# Designing a minibinder for a Planctomycetaceae polyketide cyclase / dehydrase

Our target was a Planctomycetaceae protein of the polyketide cyclase / dehydrase and lipid transport family, or possibly one domain of it.

Target sequence: MSAVTESVWIDAPQEEVFRKGSDLPHCEEWIEEIIRIELLTEGPVGTGTRWRETRMMFGKQSTEEMSITRFEPPQMYQAEAYNCGSQYITQIHFAAENGGTKVTSNFNCVPQTFFAKIMVCLTGWMMKGMLRKMLLKDMTDLKSAVEADAAS

Starting binder: SQLPGLSPEEKKITLEIAKIFYIAGRILLPKLKKLLRRIKGSGDEKAVATVKEMIDTLEFYIDFDKYLLDNN

In silico complex, binder last:
């Protein structure tokens, strides 16, 4: 499956947007689609941080273990999960632009097993629109949260 | 609930394919579960793990196909 990419522009400085967007322990407070976050590691968020993230998927609650594999403040971080024979890679980039911040999310699914390669080949294309919608919703929630903080 | 970005014709074809995959998955799943039961005491931990992951993967896609059919 080819990558899914979405962007939003946020009226706030890059460092503030990055700080809010990388504050994993508190993401459940402002990302509507996240039901719960359970940290599995201690210390500040960075490379090696792991957590369980519960969301609604296909009308059911689904929990995935996520990890930070790249952490380059204030420009980007990368989160990964393994599930059902596939590696899921999300990169989030924060670029200063027009007095604010352009946030770009890139989602990639990399099947690792033969069976997963078949399933992604046959059905993955049907999921792209839904995935794009999910990415955009999370980034819109970030925009709302950051811009609300700035107004107070 | 919808197939965003698709024309009515593309949506119809997508739903027909999802139905085929759902039916095929529903047929395959019990066969994989039977295979898992057969090998679970064999001592081949790699084979057990492989079949279990195939079952988890298939259930994920069955759930997706059903969700798509139920909401379109």
């Amino acid at each position: 499956m080819s990558a899914v990419t979405e962007s939003v522009w946020i009226d706030a400085p890059q460092e503030e947007v990055f700080r809010k967007g990388s504050d994993l322990p508190h993401c459940e407070e402002w990302i509507e689609e996240i039901i719960r976050i359970e940290l599995l590691t201690e210390g500040p968020v960075g490379t090696g941080t792991r957590w369980r993230e519960t969301r609604m998927m296909f009308g059911k609650q689904s929990t995935e273990e996520m990890s930070i594999t790249r952490f380059e403040p204030p420009q980007m971080y990368q989160a990964e999960a393994y599930n059902c024979g596939s590696q899921y890679i999300t990169q989030i980039h924060f670029a200063a632009e027009n007095g604010g911040t352009k946030v770009t999310s890139n989602f990639n699914c990399v099947p690792q097993t033969f069976f997963a390669k078949i399933m992604v080949c046959l059905t993955g294309w049907m999921m792209k629109g839904m995935l794009r919608k999910m990415l955009l919703k999370d980034m819109t929630d970030l925009k709302s949260a950051v811009e609300a903080d700035a107004a107070s | 609930s919808q197939l965003p970005g698709l024309s009515p014709e593309e949506k119809k074809i997508t739903l027909e394919i999802a139905k085929i995959f759902y039916i095929a998955g529903r047929i395959l799943l019990p066969k994989l579960k039977k295979l898992l039961r057969r090998i679970k005491g064999s001592g081949d931990e790699k084979a057990v793990a492989t079949v279990k992951e195939m079952i988890d993967t298939l259930e994920f896609y069955i759930d997706f196909d059903k969700y798509l059919l139920d909401n379109n």

Every structure and effect you will meet here was computed rather than measured, and comes from comparing predicted interfaces.

## Q2→M

Let's begin with Q2→M, in a loop at the binder's N-terminus. Judged against the starting design, this variant's predicted hold on the target was neither firmer nor looser. The glutamine had made no lasting contact, whereas methionine settled against the target's M130. But the binder's Y67 let go of that same residue, so perhaps one contact simply stood in for another. Q2 stayed.

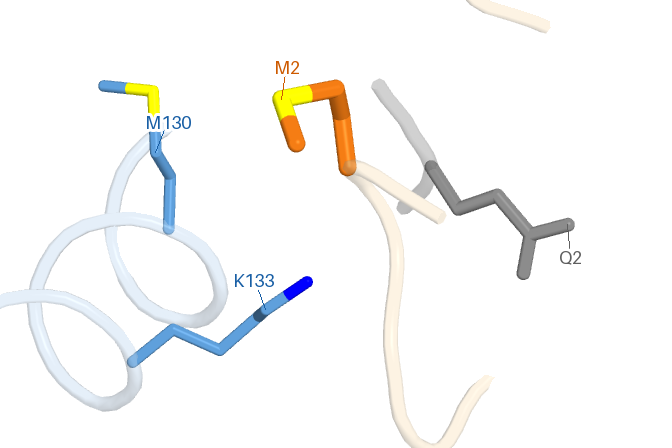
Q2→M near the target's M130 and K133, with the old side chain in gray, the new one in orange and target residues in blue. Dashes in these pictures mark polar contacts in a single prediction; the text counts only contacts that most of the models share.

## I17→E

Now move into the binder's first helix, for I17→E. This variant was predicted to lose a great deal of affinity. Isoleucine had rested against W125, on a target helix, and glutamate only grazed it. The likely lesson is that a tryptophan's broad ring wants a nonpolar neighbor, and a carboxylate would rather be in water. I17 stayed.

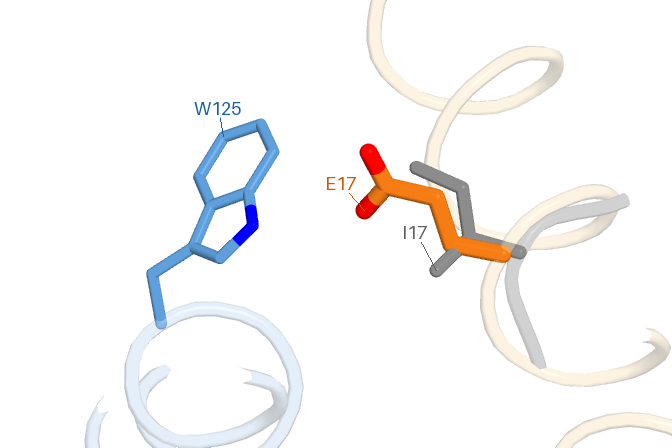
I17→E beside the target's W125.

## F21→Y

One turn along that helix, F21→Y likely made the design a tighter binder. Phenylalanine had lain against the target's L122, T123 and M126. Tyrosine kept L122 and M126, and its hydroxyl formed a hydrogen bond to the backbone of L122. Elsewhere on the binder, F64 took over the contact with T123, and Y67 lost the target's M130.

The new bond may have helped, although we can't separate it from those shifts. This variant became the best design so far.

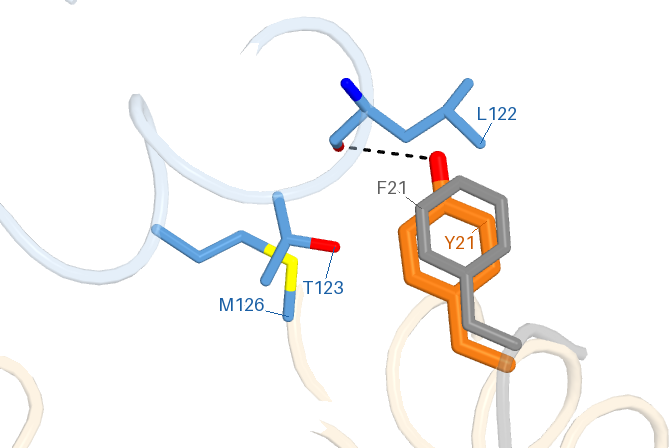
F21→Y with the target's L122, T123 and M126.

## F64→Y

The same chemical step came next in the binder's second helix, as F64→Y. Against the best design so far, its modelled hold was far looser. F64 had sat among the target's F58, T123, M126, M127 and M130. Tyrosine kept all but T123 and hydrogen-bonded to the backbone of M126, while the binder's Y61 reached M127.

Notice that a new hydrogen bond did not guarantee a gain. Plausibly, this largely nonpolar pocket accommodated a hydroxyl poorly, though the contacts alone don't account for so large a loss. F64 stayed.

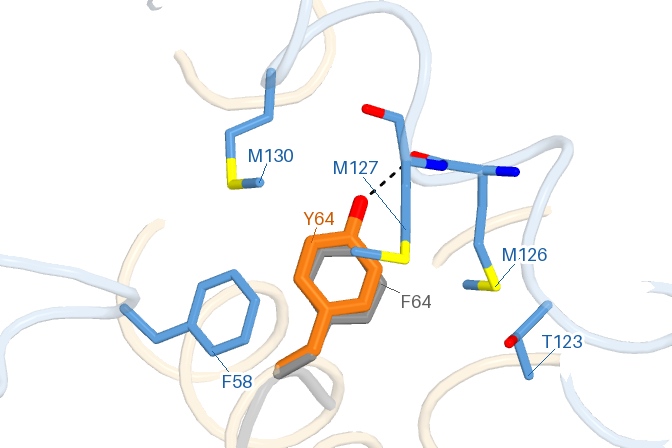
F64→Y among the target's F58, T123, M126, M127 and M130.

## Q2→V

Back in the N-terminal loop, the Q2→V variant was expected to keep the affinity of the best design so far. Glutamine had only brushed the target's M130 and K133, and valine only brushed M130. Neither side chain really engaged, which suggests that this position had little say in the interface. Q2 stayed.

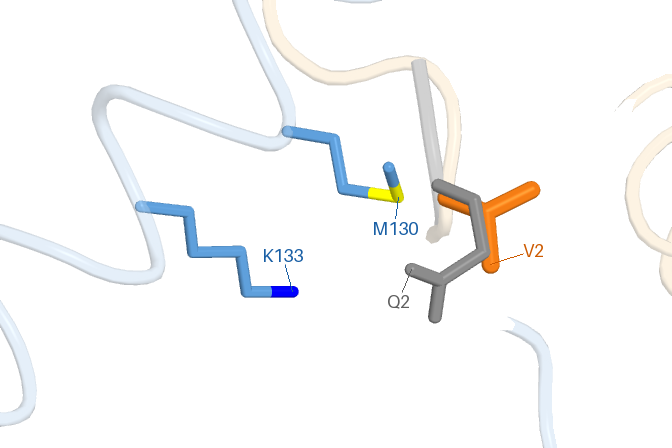
Q2→V near the target's M130 and K133.

## E53→W

In the second helix, E53→W likely made a much looser binder. Glutamate had nestled against the target's Y82, C84 and G85, hydrogen-bonding to Y82 and to the backbone of G85. With tryptophan, the binder could not be placed reliably, so there are no new contacts to show you. My inference is that the ring was too bulky for this spot beside a target loop. E53 stayed.

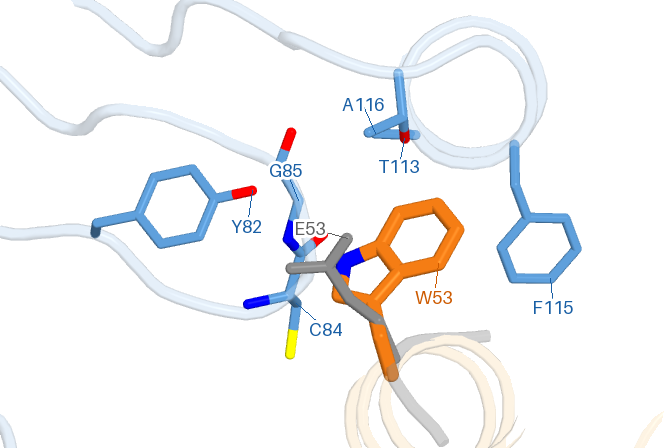
E53→W with the target's Y82, C84, G85, T113, F115 and A116.

## F64→K

Then came F64→K, at the binder position surrounded by the target's F58, T123, M126, M127 and M130. The computed hold was far looser than that of the best design so far, and again no trustworthy bound arrangement emerged. Burying a charge among methionines and an aromatic ring is generally costly. Taken with the tyrosine result, this suggests a pocket that disfavors polar groups. F64 stayed.

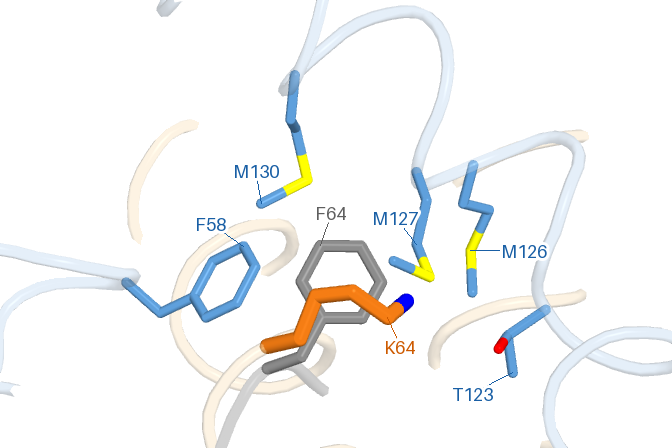
F64→K among the target's F58, T123, M126, M127 and M130.

## T57→V

T57→V, also in the second helix, was predicted to leave affinity about where it was. Threonine had hydrogen-bonded to the backbone of the target's C84 and touched C84, F115 and M119. Valine, similar in shape but with a methyl for the hydroxyl, kept the packing without the bond. Meanwhile, the binder's E53 moved its hydrogen bond from the target's Y82 to T113. Shape apparently counted for more here than the hydroxyl. T57 stayed.

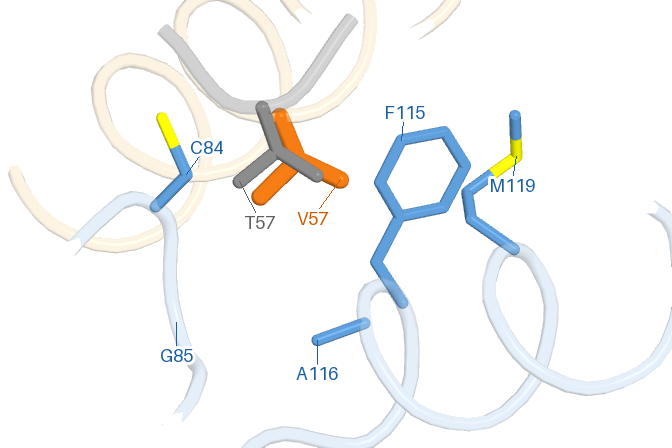
T57→V with the target's C84, G85, F115, A116 and M119.

## D65→Y

Farther down the second helix, D65→Y likely made a tighter binder than the best design so far. Aspartate had scarcely reached the target's T123 and M126. Tyrosine lay against both and hydrogen-bonded to T123. On the binder's first helix, I17 gained contact with M126, while Y21 lost its bond to the backbone of L122.

Why might this have helped? A short, charged side chain had given way to a ring long enough to cover nonpolar surface, with a polar tip suited to threonine. This became the best design so far, carrying both Y21 and Y65.

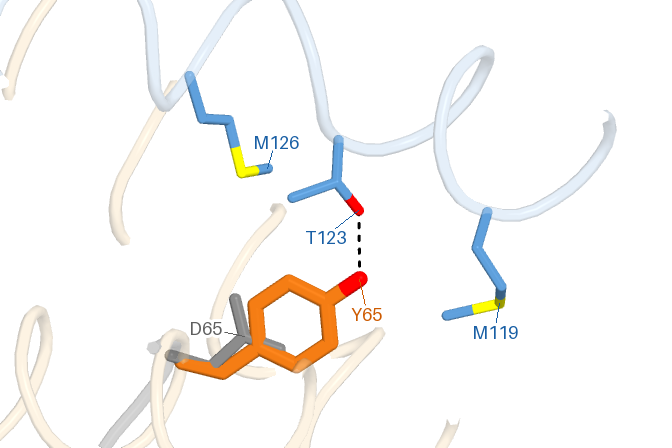
D65→Y with the target's M119, T123 and M126.

## Y21→W

With Y21→W, in the first helix, the predicted hold was neither firmer nor looser. Tyrosine had been touching the target's L122 and M126. Tryptophan kept L122 and restored a hydrogen bond to its backbone, but gave up M126. There seemed to be room for the larger ring, with no net benefit. Y21 stayed.

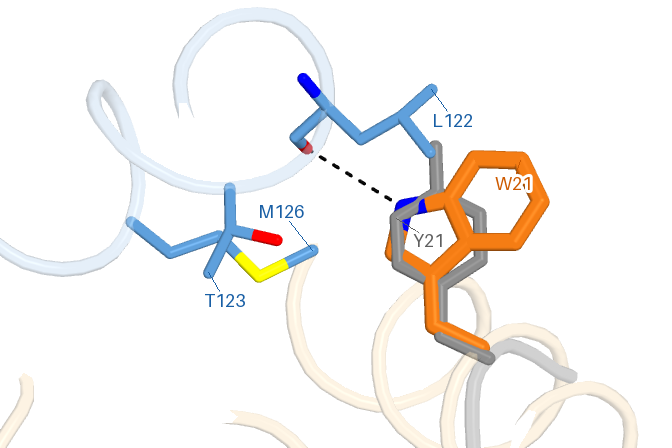
Y21→W with the target's L122, T123 and M126.

## Y67→F

Near the end of the second helix, the Y67→F variant was computed to bind about as well as the best design so far. Both rings lay against F58 and G59 in a target loop, and phenylalanine also reached the target's M130. So the hydroxyl appeared dispensable, and the extra contact brought no clear reward. Y67 stayed.

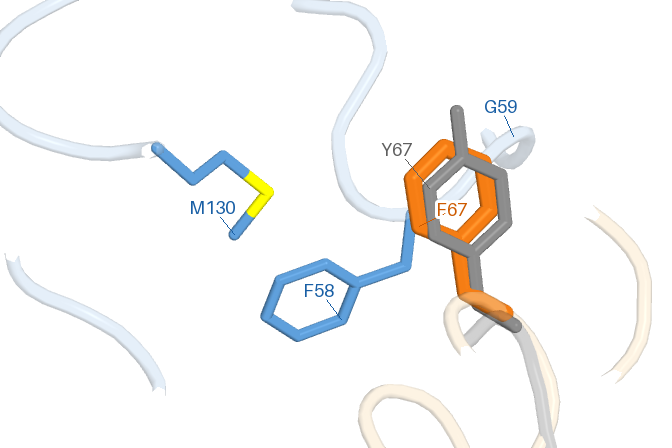
Y67→F with the target's F58, G59 and M130.

## Y61→N

Y61→N, in the middle of the second helix, likely made a looser binder. Tyrosine had covered the target's M119 and T123. Asparagine still touched M119, but met T123 through a hydrogen bond instead of packing. Around it, the binder's Y65 lost M126, its E53 traded packing on Y82 for C84, and its T57 gained M119. A small amide was probably a poor substitute for a broad ring on this target helix. Y61 stayed.

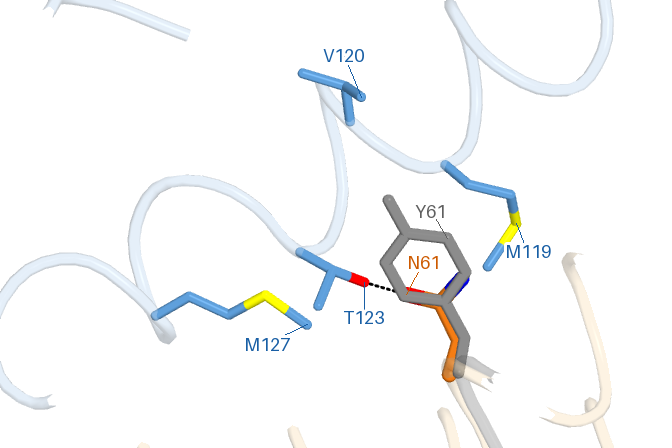
Y61→N with the target's M119, V120, T123 and M127.

## L58→H

Next was L58→H, one turn earlier in the binder's helix. Compared with the best design so far, its modelled hold was looser. Leucine and histidine both touched the target's F115, and the binder's E53 shifted from Y82 toward C84 and T113. A similar shift had cost nothing with T57→V, so the contacts don't settle the cause. Perhaps the more polar histidine simply suited F115 less well. L58 stayed.

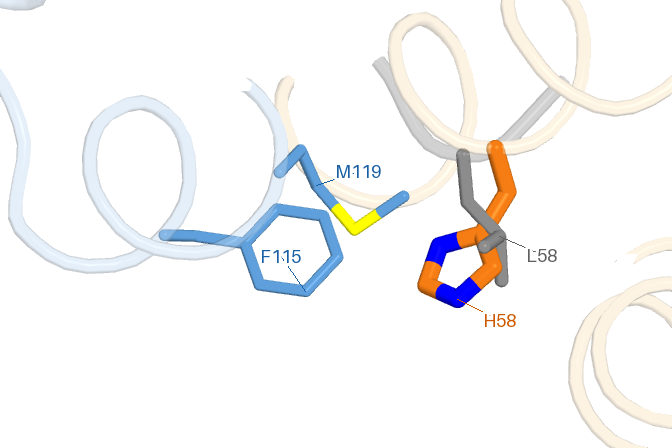
L58→H with the target's F115 and M119.

## D63→S

The D63→S variant, again in the second helix, was expected to hold on to its affinity. Aspartate had formed a salt bridge with K60, on a target strand, and serine made a hydrogen bond to the same lysine. The charge pairing therefore looked optional, as it often is where water can reach both partners. D63 stayed.

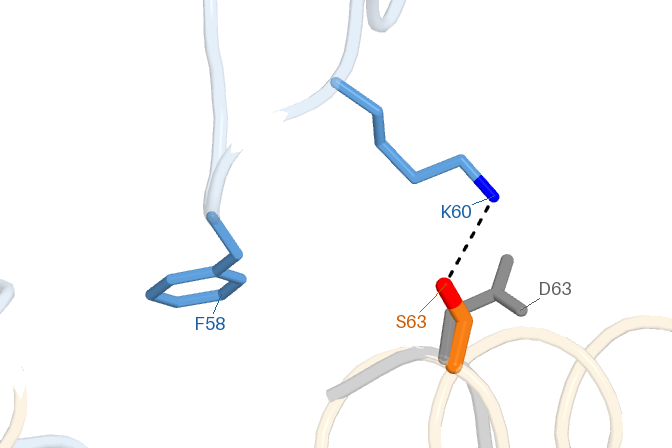
D63→S with the target's F58 and K60.

## F60→W

F60→W, a turn before that, likely made the binder neither tighter nor looser. Both side chains sat against the target's F58, C84 and M127, and with tryptophan the binder's P4 and L68 also picked up the target's M130. The site evidently accepted a larger aromatic ring, but once again added contacts did not amount to a predicted gain. F60 stayed.

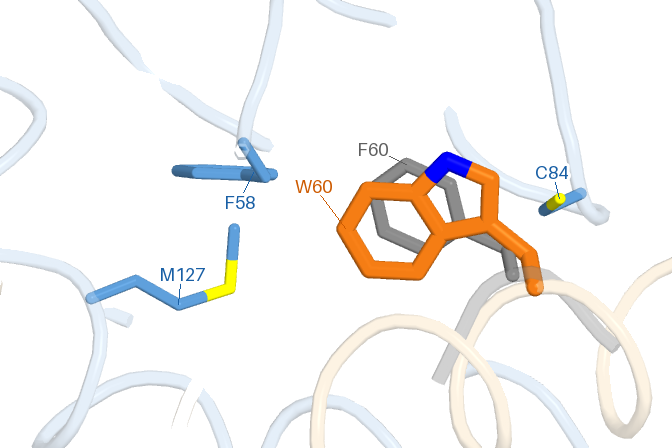
F60→W with the target's F58, C84 and M127.

## E53→D

Shortening the binder's acidic side chain with E53→D left the predicted hold about as firm as before. Glutamate had hydrogen-bonded to the target's Y82 and leaned on Y82 and G85. Aspartate only skimmed C84, G85 and T113, while the binder's T57 gained M119.

Think back to tryptophan at this position. Since glutamate's contacts could go at little cost, crowding becomes the more plausible reading of that loss. E53 stayed.

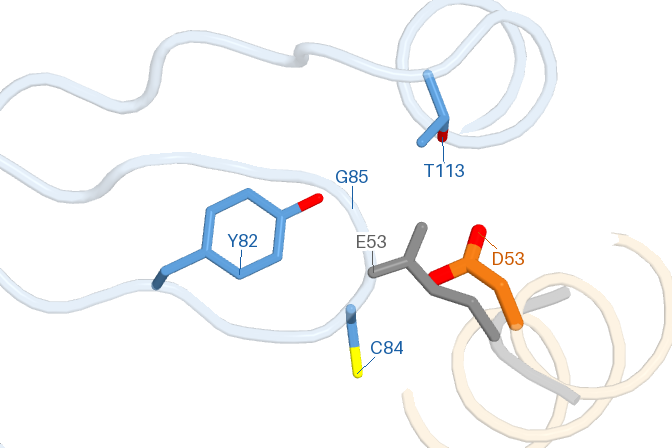
E53→D with the target's Y82, C84, G85 and T113.

## Y21→L

Returning to the first helix, the Y21→L variant was predicted to match the affinity of the best design so far. Leucine kept tyrosine's contact with the target's L122 but not with M126, and the binder's Y65 lost M126 as well. With Y65 in place, position 21 seemed to need neither a ring nor a hydrogen bond. The contacts leave it unclear why leucine did as well as tyrosine when phenylalanine earlier had not. Y21 stayed.

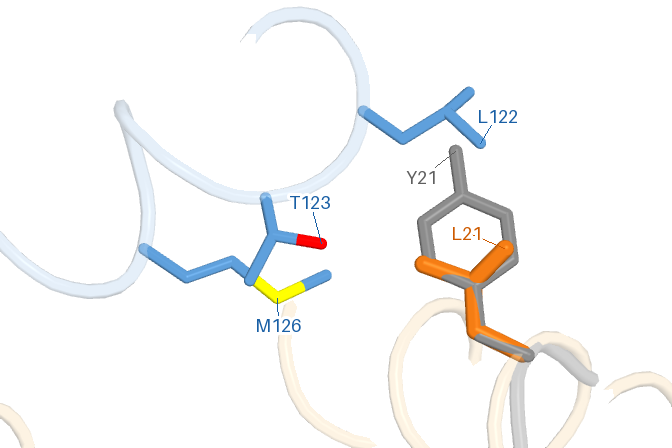
Y21→L with the target's L122, T123 and M126.

## Y61→F

In the second helix, Y61→F likely left the binder neither tighter nor looser. Phenylalanine covered the target's M119 and T123 just as tyrosine had. Nearby, the binder's T57 gained M119 and its F60 lost C84. Set beside the asparagine result, this points to the ring, more than the hydroxyl, as the useful part. Y61 stayed.

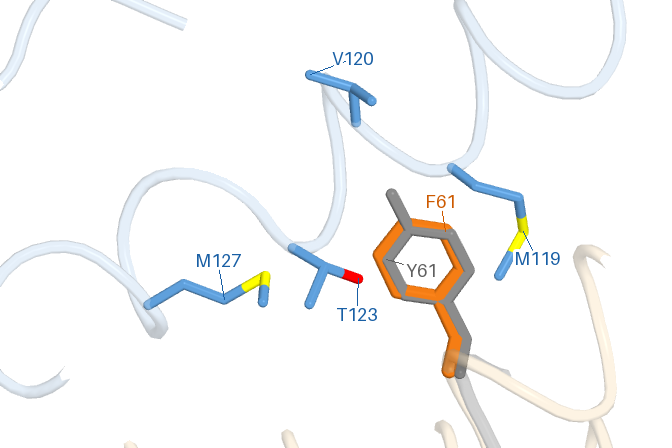
Y61→F with the target's M119, V120, T123 and M127.

## What this target wants from a binder

The best design overall carried two replacements, F21→Y and D65→Y. It was predicted to bind far better than the starting design, with a confidently modelled interface.

Final binder: SQLPGLSPEEKKITLEIAKIYYIAGRILLPKLKKLLRRIKGSGDEKAVATVKEMIDTLEFYIDFYKYLLDNN

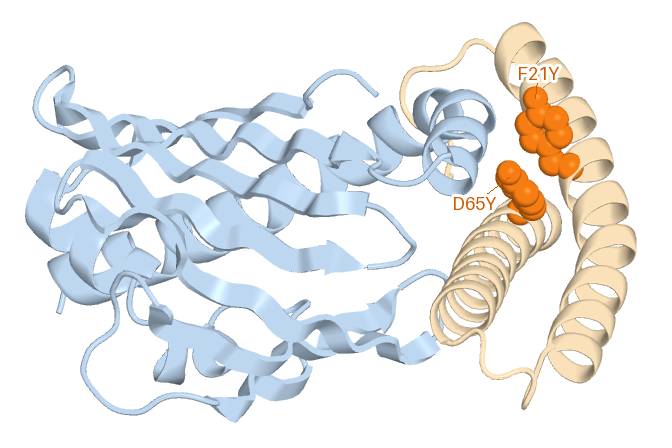
The whole final complex, with the target in pale blue, the binder in pale orange and the side chains that differ from the start as orange spheres.

So what should you take home? The predictions favored nonpolar coverage of the target's helical surface from F115 to M130, together with its F58 loop. On the binder, that meant phenylalanine at 64 in the methionine-rich pocket, isoleucine at 17 against W125, leucine at 58 against F115, and an aromatic ring at 61 over M119 and T123. Tyrosine at 65 was favored over aspartate for reaching T123 and M126. At 21, beside L122, tyrosine improved on phenylalanine, and tryptophan or leucine served equally well once Y65 was present.

Other binder positions allowed some choice: phenylalanine or tryptophan at 60, tyrosine or phenylalanine at 67, threonine or valine at 57, aspartate or serine at 63, and either acid at 53. Position 2 made little difference.

The predictions argued most strongly against charge at 17 or 64, a hydroxyl at 64 and tryptophan at 53, and also against asparagine at 61 and histidine at 58. Here, an extra hydrogen bond was no dependable gain, and the predictions favored getting the nonpolar fit in place first.